Interviewer: What is the target, and what are the starting sequences?

Designer: It is a CpsD/CapB family tyrosine-protein kinase from an Actinomycetota bacterium, possibly just one domain of it. The family is known for its role in making bacterial capsule polysaccharides. The binder is a 66-residue minibinder.

Target sequence: MTSLAVFSPEDYTLATIAALTLASTRSTALVVDLDSRQQRWCGGRSLRHLVDEGPTGVDLRPVRSGVALLGNGGVEPYEARDILDALIGRWENVVLLLPGDLDVPVPSVPIRPHADPTLLTPFIRPAVYVRTGWSGPPVTPGPLVRRPSTSAVQRLMAGGLPAPGRWVRDWSAVWDIPWQ

Starting binder sequence: SKEKRLAYYYFSVLILKIYKKEKLSIDNADKYYKKYKKLIKEKGLKYEISKEEFIEQLEIYINFYN

Structure prediction before any mutation:
């Protein structure tokens, strides 16, 4: 059982792609949105419901294999600490989607574009670098993954999951890196 | 600053070039730093990573790649 957080110093869309893609490489995973300003994935129960009402057995136990998405609903990370601990302790794999470099109870994975270094936020931690056509080395250590197609991005941003493919498989090895 | 970002970028260029030819070693930190300072001068950058910062960053690369 392994859980990770993801964020991007440069691009929240990239962090969203990373969260969904990482989760999709596992047979059972929960993606939790920790950005209190986001309204996605709230069609059913959200993190707000879990904080205000307490979790149900279904919230704490997957009904079937696959990826589940838990929207935020206006919850700040400090409000959700006990709920996050419960989810991380019960789900086989949890991916926390962070709005930034927040202190959370799981290792965090920075997600960055592999781009001209003059365009990047100052940042020293190892990261996952998503290819953009830039040919120089990344500015910190980390794996270099292929970019999704435009149609794959559109699917992911609409709340879907990536289809199997080479670019998705690049992400499975990310789980095996000892992130901090 | 942009020069600071380029200073870290040229660190990566140098260290990965060395890694292609040999395992990275902290015992060679002084040798690597001399090459780094030469590279920064050749690129005309006014900012360079201090020796202390260089060693810290080198340890990150050693831990990740070795």
């Amino acid at each position: 059982m392994t859980s990770l957080a993801v964020f991007s110093p440069e691009d929240y869309t990239l962090a969203t792609i990373a969260a969904l893609t990482l989760a999709s490489t596992r047979s059972t995973a929960l993606v939790v949105d920790l950005d209190s300003r986001q309204q996605r994935w709230c069609g059913g129960r959200s993190l707000r419901h879990l904080v205000d009402e307490g979790p149900t057995g279904v919230d704490l136990r997957p009904v079937r294999s696959g990826v589940a998405l838990l929207g935020n609903g206006g919850v700040e990370p400090y409000e959700a600490r006990d709920i996050l601990d419960a989810l991380i302790g019960r789900w086989e794999n949890v991916v926390l989607l962070l709005p930034g470099d927040l202190d959370v109870p799981v290792p965090s994975v920075p997600i960055r574009p592999h781009a001209d270094p003059t365009l990047l936020t100052p940042f020293i931690r190892p990261a996952v670098y998503v290819r953009t056509g830039w040919s120089g080395p990344p500015v910190t250590p980390g794996p270099l993954v292929r970019r999704p197609s435009t149609s794959a991005v559109q699917r992911l941003m609409a709340g879907g999951l990536p289809a199997p493919g080479r670019w998705v498989r690049d992400w499975s090895a990310v789980w095996d890196i000892p992130w901090q | 600053s942009k020069e600071k970002r380029l200073a870290y970028y040229y660190f990566s260029v140098l260290i990965l070039k060395i890694y292609k030819k040999e395992k990275l070693s902290i015992d060679n930190a002084d040798k690597y730093y001399k090459k780094y300072k030469k590279l920064i001068k050749e690129k005309g950058l006014k900012y360079e990573i201090s020796k202390e910062e260089f060693i810290e960053q080198l340890e990150i690369y050693i831990n990740f790649y070795n």

Interviewer: Where on the target does the binder go?

Designer: The site is mostly loop and rich in proline. P117 and T118 sit in a helix; L120, P122, I124, P126, W134, the stretch from G136 to P143, and I177 lie in loops. It is largely nonpolar, though its backbone also offers hydrogen-bonding groups. The starting binder has no dependable predicted placement there. Nothing here was measured: the structures and the effects on binding are all computational predictions.

Interviewer: The first step makes two mutations in the binder's helix 3, Q57E and Y65L. How would you classify their effect on binding: increased, decreased or unchanged?

Designer: Decreased, by prediction, and plainly so. Neither the old residues nor the new ones have a trustworthy position against the target, so the contacts can't explain the drop. Q57E adds a negative charge and Y65L removes an aromatic ring and its hydroxyl, but the pair can't be separated. The template remains the starting design.

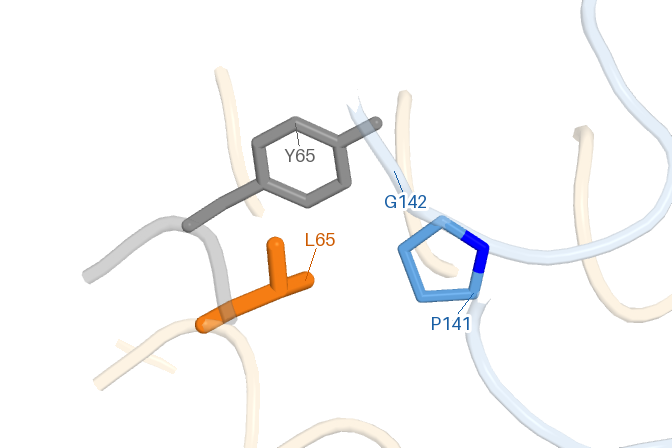
Y65L on the binder, with the old side chain in gray, the new one in orange and target residues P141 and G142 in blue. Here and below, any dashes link polar atoms that lie close in one sampled model; some don't hold up in repeat predictions, and the text doesn't count them.

Interviewer: Next is a single mutation in helix 1, R5K. Might that variant be expected to bind more poorly?

Designer: No; it is predicted to bind better, by a plain margin. K5 now has a confident place: its side chain hydrogen-bonds to the backbone of the target's T118 and L120, and it lies against P117 and T118. R5 had no reliable pose to compare with, and both residues are positively charged, so charge alone doesn't explain the preference. R5K goes into the template.

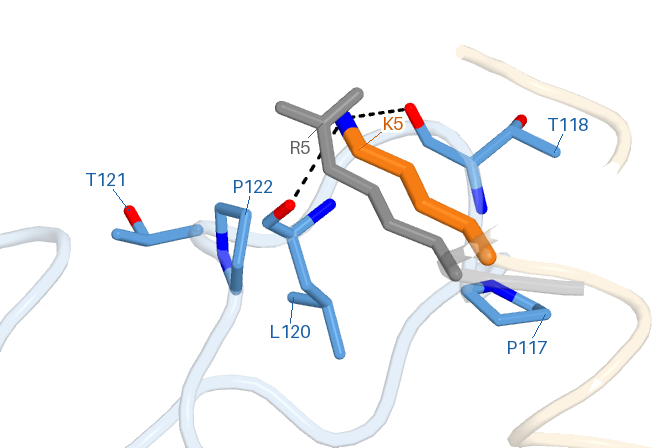
R5K on the binder, near target residues P117, T118, L120, T121 and P122.

Interviewer: Now Q57I and Y61W together, both in helix 3. I'd be thankful to know whether this variant loses or gains affinity relative to the template.

Designer: It gains affinity, according to the prediction, again plainly. Position 57 touches the target's I124 before and after, and isoleucine probably suits that nonpolar neighbor better than polar glutamine. Y61 contacts T140 and P141 and hydrogen-bonds to the backbone of V139; W61 keeps the two contacts but gives up the bond. Elsewhere Y8 reaches I124, while K5 loses P117 and I60 loses P141. The two mutations share the credit, and both are carried forward.

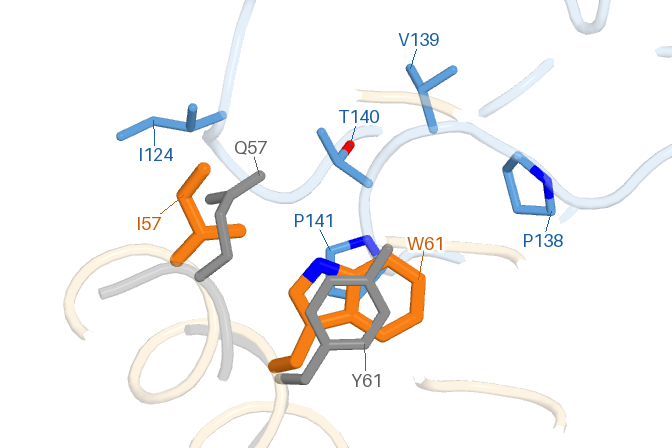
Y61W and Q57I on the binder, beside target residues I124, P138, V139, T140 and P141.

Interviewer: The next step pairs K5Y in helix 1 with F64Y in helix 3. Could I trouble you to say whether that makes a better or a worse binder?

Designer: A much worse binder, as modelled. In the template, K5 holds the backbone of T118 and L120 and touches T118 and P122, while F64 sits against P126, P141 and G142. With both changed, no reliable pose remains. K5Y removes a positive charge that may matter to the hydrogen bonds, but F64Y could be equally to blame. The template stays as it was.

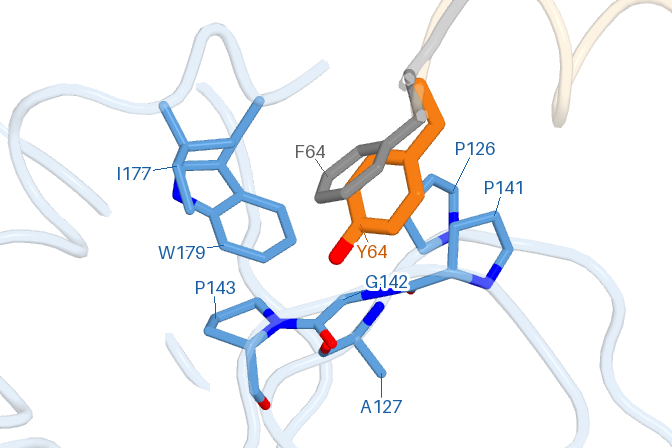
F64Y laid onto the earlier design's pose, with target residues P126, P141, G142 and I177 among those drawn.

Interviewer: Then four at once: S12F in helix 1, with E56L, I60V and F64Y in helix 3. Is it true that they would leave binding unaffected?

Designer: No, binding is predicted to drop sharply. S12 had a side-chain hydrogen bond to the backbone of P138 and a contact with V139. I60 covered I124 and P126, F64 covered P126, P141 and G142, and E56 only grazed I124. None of these contacts can be placed with confidence afterward. Phenylalanine can't replace serine's hydroxyl bond, which may contribute, but four simultaneous mutations don't reveal which one does the damage. The template is unchanged.

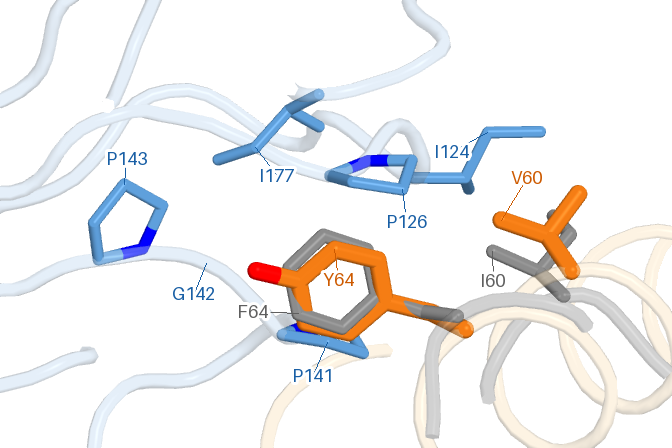
F64Y and I60V on the binder, around target residues I124, P126, P141, G142, P143 and I177.

Interviewer: Two helix 3 mutations follow, E56W and I60V. Is their effect on binding an increase, a decrease or no change?

Designer: A decrease, and a large one in the predictions. E56 has only a marginal contact with I124, whereas I60 lies against both I124 and P126. The variant has no confident placement. Valine is smaller than isoleucine and may fill less of that nonpolar patch, but the bulky tryptophan next to it could also be responsible. Neither mutation is kept.

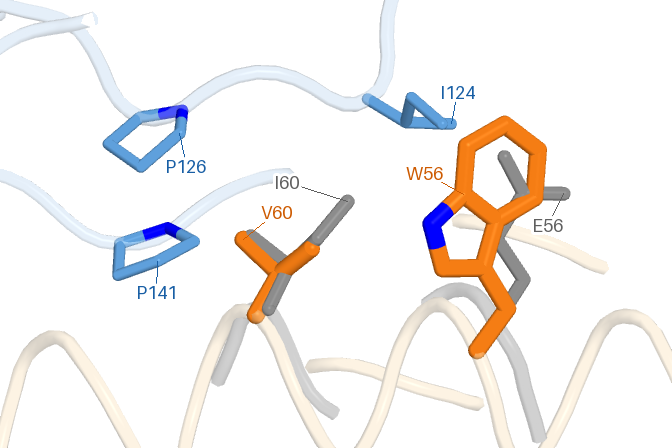
I60V and E56W on the binder, near target residues I124, P126 and P141.

Interviewer: Here is one mutation alone, F64K in helix 3. Might it be expected to bind more poorly?

Designer: Yes, much poorer binding is expected. F64 rests on the target's P126, P141 and G142, and with lysine there the confident pose disappears. A charged side chain is probably a poor replacement for an aromatic one in this largely nonpolar setting. Since nothing else changes, the loss belongs to F64K itself. The template keeps F64.

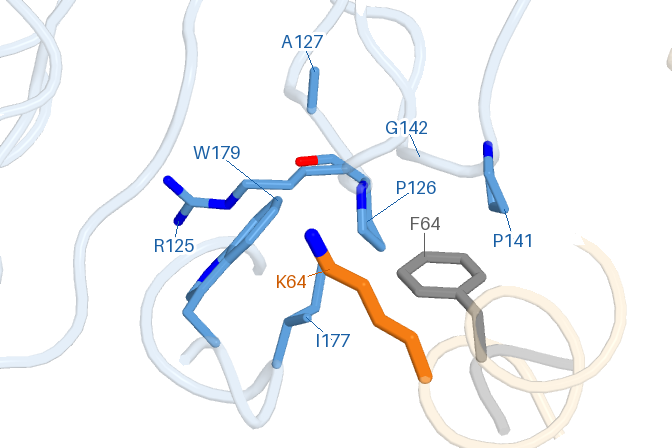
F64K laid onto the earlier design's pose, with target residues P126, P141, G142 and I177 among those drawn.

Interviewer: Next come L16S in helix 1 and S50P in a binder loop. Does the variant lose or gain affinity relative to the template?

Designer: It gains affinity, by prediction, and plainly. Yet L16 sat against P137 and S16 makes only a faint contact there, while position 50 has no steady contact before or after. Other changes accompany the gain: I60 now reaches P141 and F64 reaches I177, though Y8 lets go of I124. Proline can stiffen a loop, which may help the binder hold its shape, but the contacts don't settle that. Both mutations enter the template.

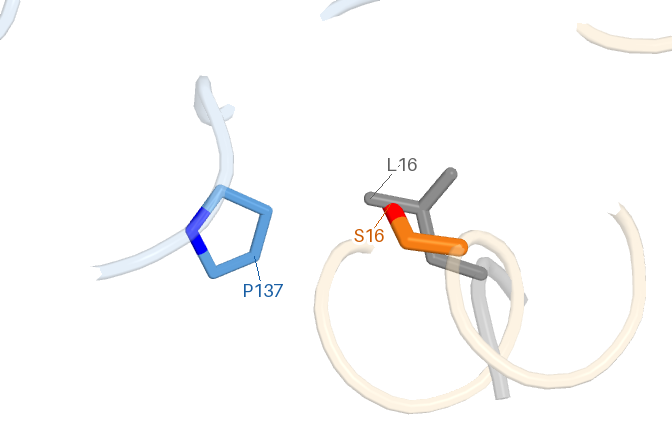
L16S on the binder, beside target residue P137.

Interviewer: Now S12A and Y19Q in helix 1, E42K in helix 2 and E56D in helix 3. Do they turn this into a better or a worse binder?

Designer: A better binder, in the model's view, by a plain margin. A12 keeps the contact with V139 but loses serine's hydrogen bond to the backbone of P138. Positions 19, 42 and 56 have no steady target contact either way. Meanwhile Y65 gains a side-chain hydrogen bond to the backbone of G142, which may partly offset the lost one. The contacts don't show which mutation helps, so the four are credited as a group and carried forward together.

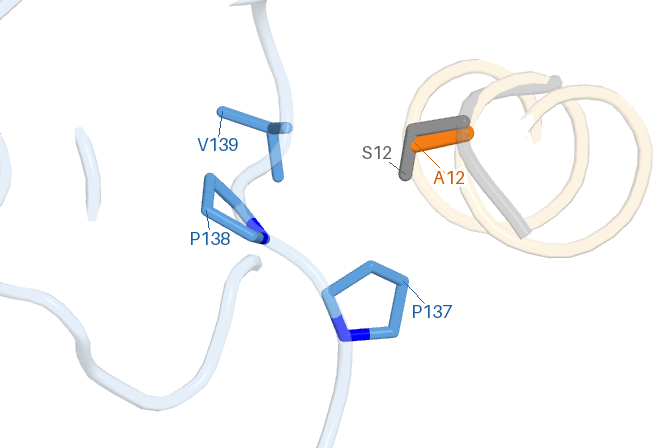
S12A on the binder, near target residues P137, P138 and V139.

Interviewer: The next set is K5R, Y9F and V13E in helix 1, plus F64W in helix 3. Would they leave binding unaffected?

Designer: No, a large drop is predicted, even though a confident pose survives. R5 keeps K5's bonds and contacts, F9 keeps Y9's contacts with P117, W134, P137 and V139, and W64 keeps those of F64 and adds P143. V13 loses ground, however: its contact with P137 becomes marginal as glutamate. S16 also loses P137, I60 loses P141, and Y65 loses its bond to G142. A charge facing proline may be part of the problem, but the step doesn't isolate it. The template stands.

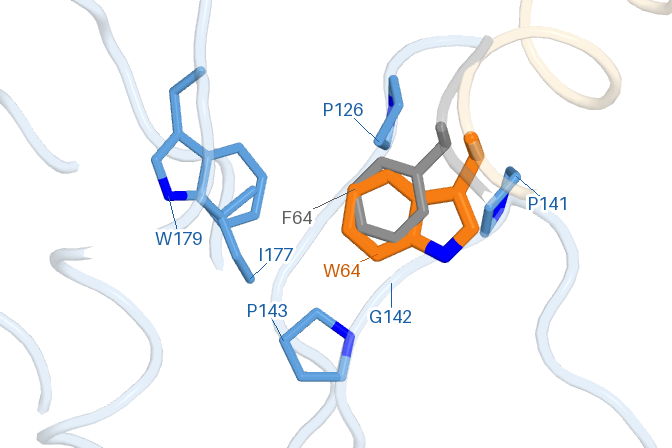
F64W on the binder, around target residues P126, P141, G142, P143, I177 and W179.

Interviewer: V13W in helix 1 and I60F in helix 3 come next. Increased, decreased or unchanged binding?

Designer: Decreased, and heavily, by prediction. V13 touches P137, and I60 spans I124, P126 and P141; the variant has no dependable pose. Both replacements are larger and aromatic, so they may crowd a surface that already fits the smaller side chains. Which one matters more is unknown. Neither is adopted.

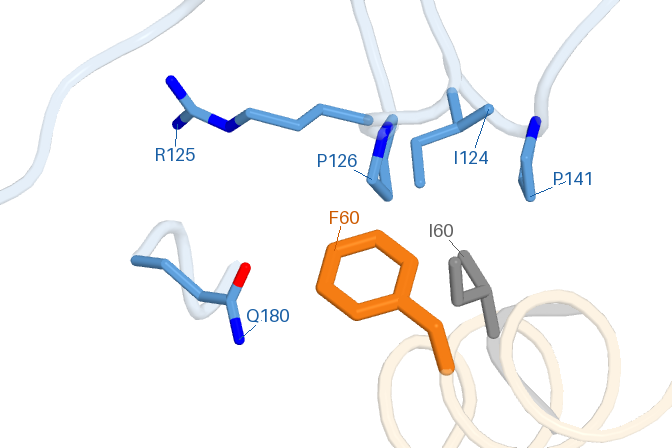
I60F on the binder, with target residues I124, R125, P126, P141 and Q180.

Interviewer: What about Y9T in helix 1 with F64L in helix 3? Might that pair bind more poorly?

Designer: Yes, far poorer binding is expected. Y9 covers P117, W134, P137 and V139, while F64 covers P126, P141, G142 and I177. Both mutations remove an aromatic ring, which may strip away too much contact surface, and no confident placement is left. The shares of the loss can't be divided. The template still has Y9 and F64.

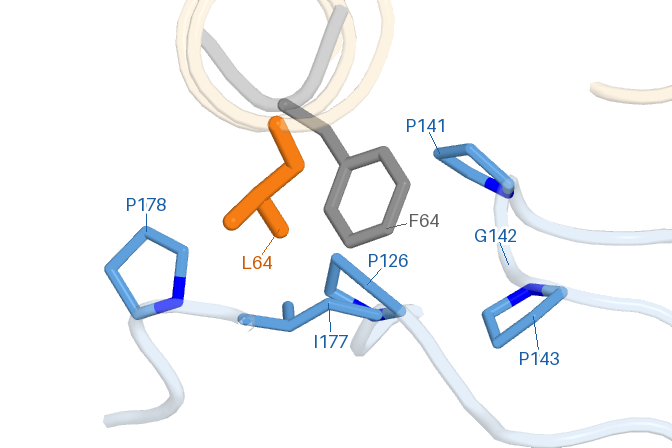
F64L on the binder, near target residues P126, P141, G142, P143, I177 and P178.

Interviewer: The following step combines K5R, S16L, P50S and W61Y. Does this variant lose or gain affinity?

Designer: It loses a great deal of affinity in the predictions. All four return to residues found in the starting design. K5 had its bonds to T118 and L120, S16 touched P137, and W61 lay against T140 and P141, while P50 touched nothing steadily. No reliable pose remains, so the contacts can't say which reversal hurts most. The template doesn't change.

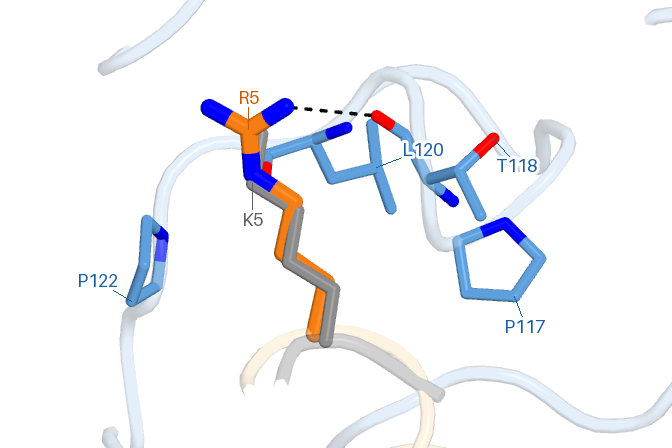
K5R on the binder, beside target residues P117, T118, L120 and P122.

Interviewer: Next, I60F and Y65F, both in helix 3. A better binder or a worse one?

Designer: A far worse one, as computed. I60 lies on I124, P126 and P141; Y65 touches P141 and hydrogen-bonds to the backbone of G142. Phenylalanine lacks the hydroxyl needed for that bond, which may add to the loss, but I60F changes at the same time. The pose is no longer confident, and the template is retained.

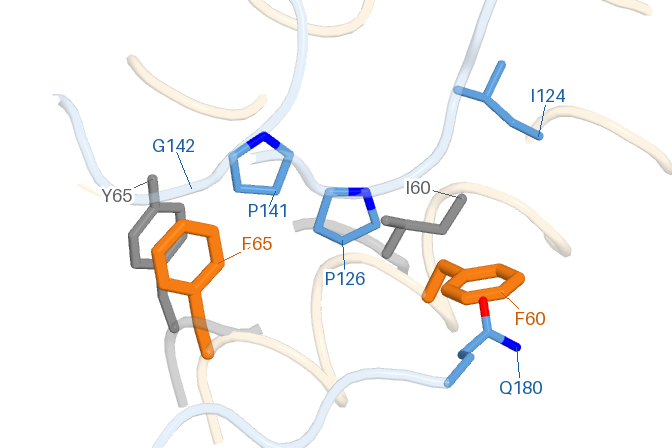
I60F and Y65F on the binder, with target residues I124, P126, P141, G142 and Q180.

Interviewer: And K5R with F64Y? Is it true that binding would be unaffected?

Designer: No, binding is predicted to drop, plainly rather than drastically. The pose holds: R5 keeps its bonds to T118 and L120 but loses P122, and Y64 keeps P126, P141 and G142 but loses I177. I60 also loses P141, and Y65 its bond to G142. This thinner set of contacts may account for the decline, though not for each mutation's share. The template is kept.

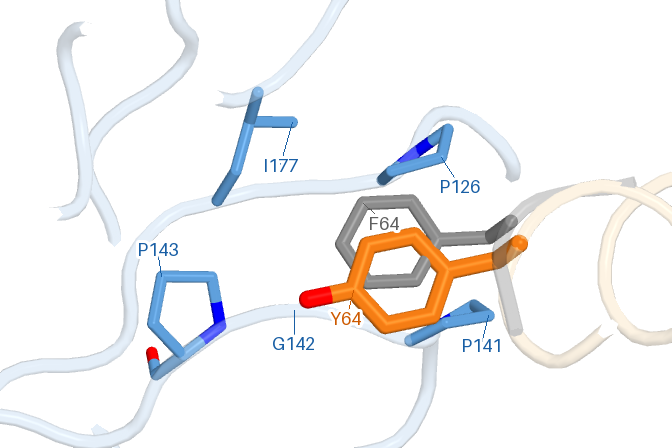
F64Y on the binder, around target residues P126, P141, G142, P143 and I177.

Interviewer: So which design is best overall?

Designer: The template formed when S12A, Y19Q, E42K and E56D were added. It is predicted to be far better than the start, with a confident interface.

Final binder sequence: SKEKKLAYYYFAVLISKIQKKEKLSIDNADKYYKKYKKLIKKKGLKYEIPKEEFIDILEIWINFYN

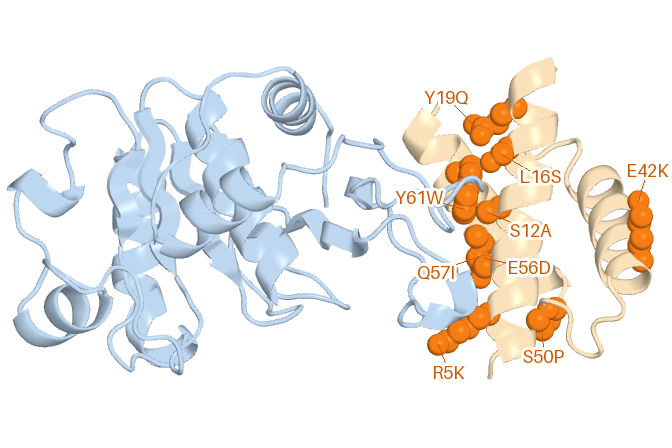
The whole final complex, with the target in pale blue, the binder in pale orange and the side chains that differ from the start as orange spheres.

Interviewer: What does this target want from a binder?

Designer: The predictions favor two binder helices sharing the work. In helix 1, K5 anchors to the backbone of T118 and L120. Arginine can make the same bonds, but every variant carrying K5R ranks lower, always with other mutations present. Y9 offers a broad aromatic surface to P117, W134, P137 and V139. A small nonpolar residue suits position 13, where glutamate and tryptophan both appear in losing combinations. Small residues also serve at 12 and 16.

In helix 3, the predictions favor isoleucine at 57 and 60, facing I124 and its proline neighbors, and tryptophan at 61 against T140 and P141. F64 is the clearest case: lysine alone is enough to ruin the prediction, and tyrosine, tryptophan and leucine fare badly in company. Y65 is worth keeping for its contact with P141 and its bond to G142.

What to avoid is a charge at 64, and probably one at 13. Swapping I60 for valine or phenylalanine also looks risky, though neither was tried alone. Finally, counting contacts isn't enough: one variant keeps most of them and still ranks far lower, while L16S and S12A each give some up within steps that improve the prediction.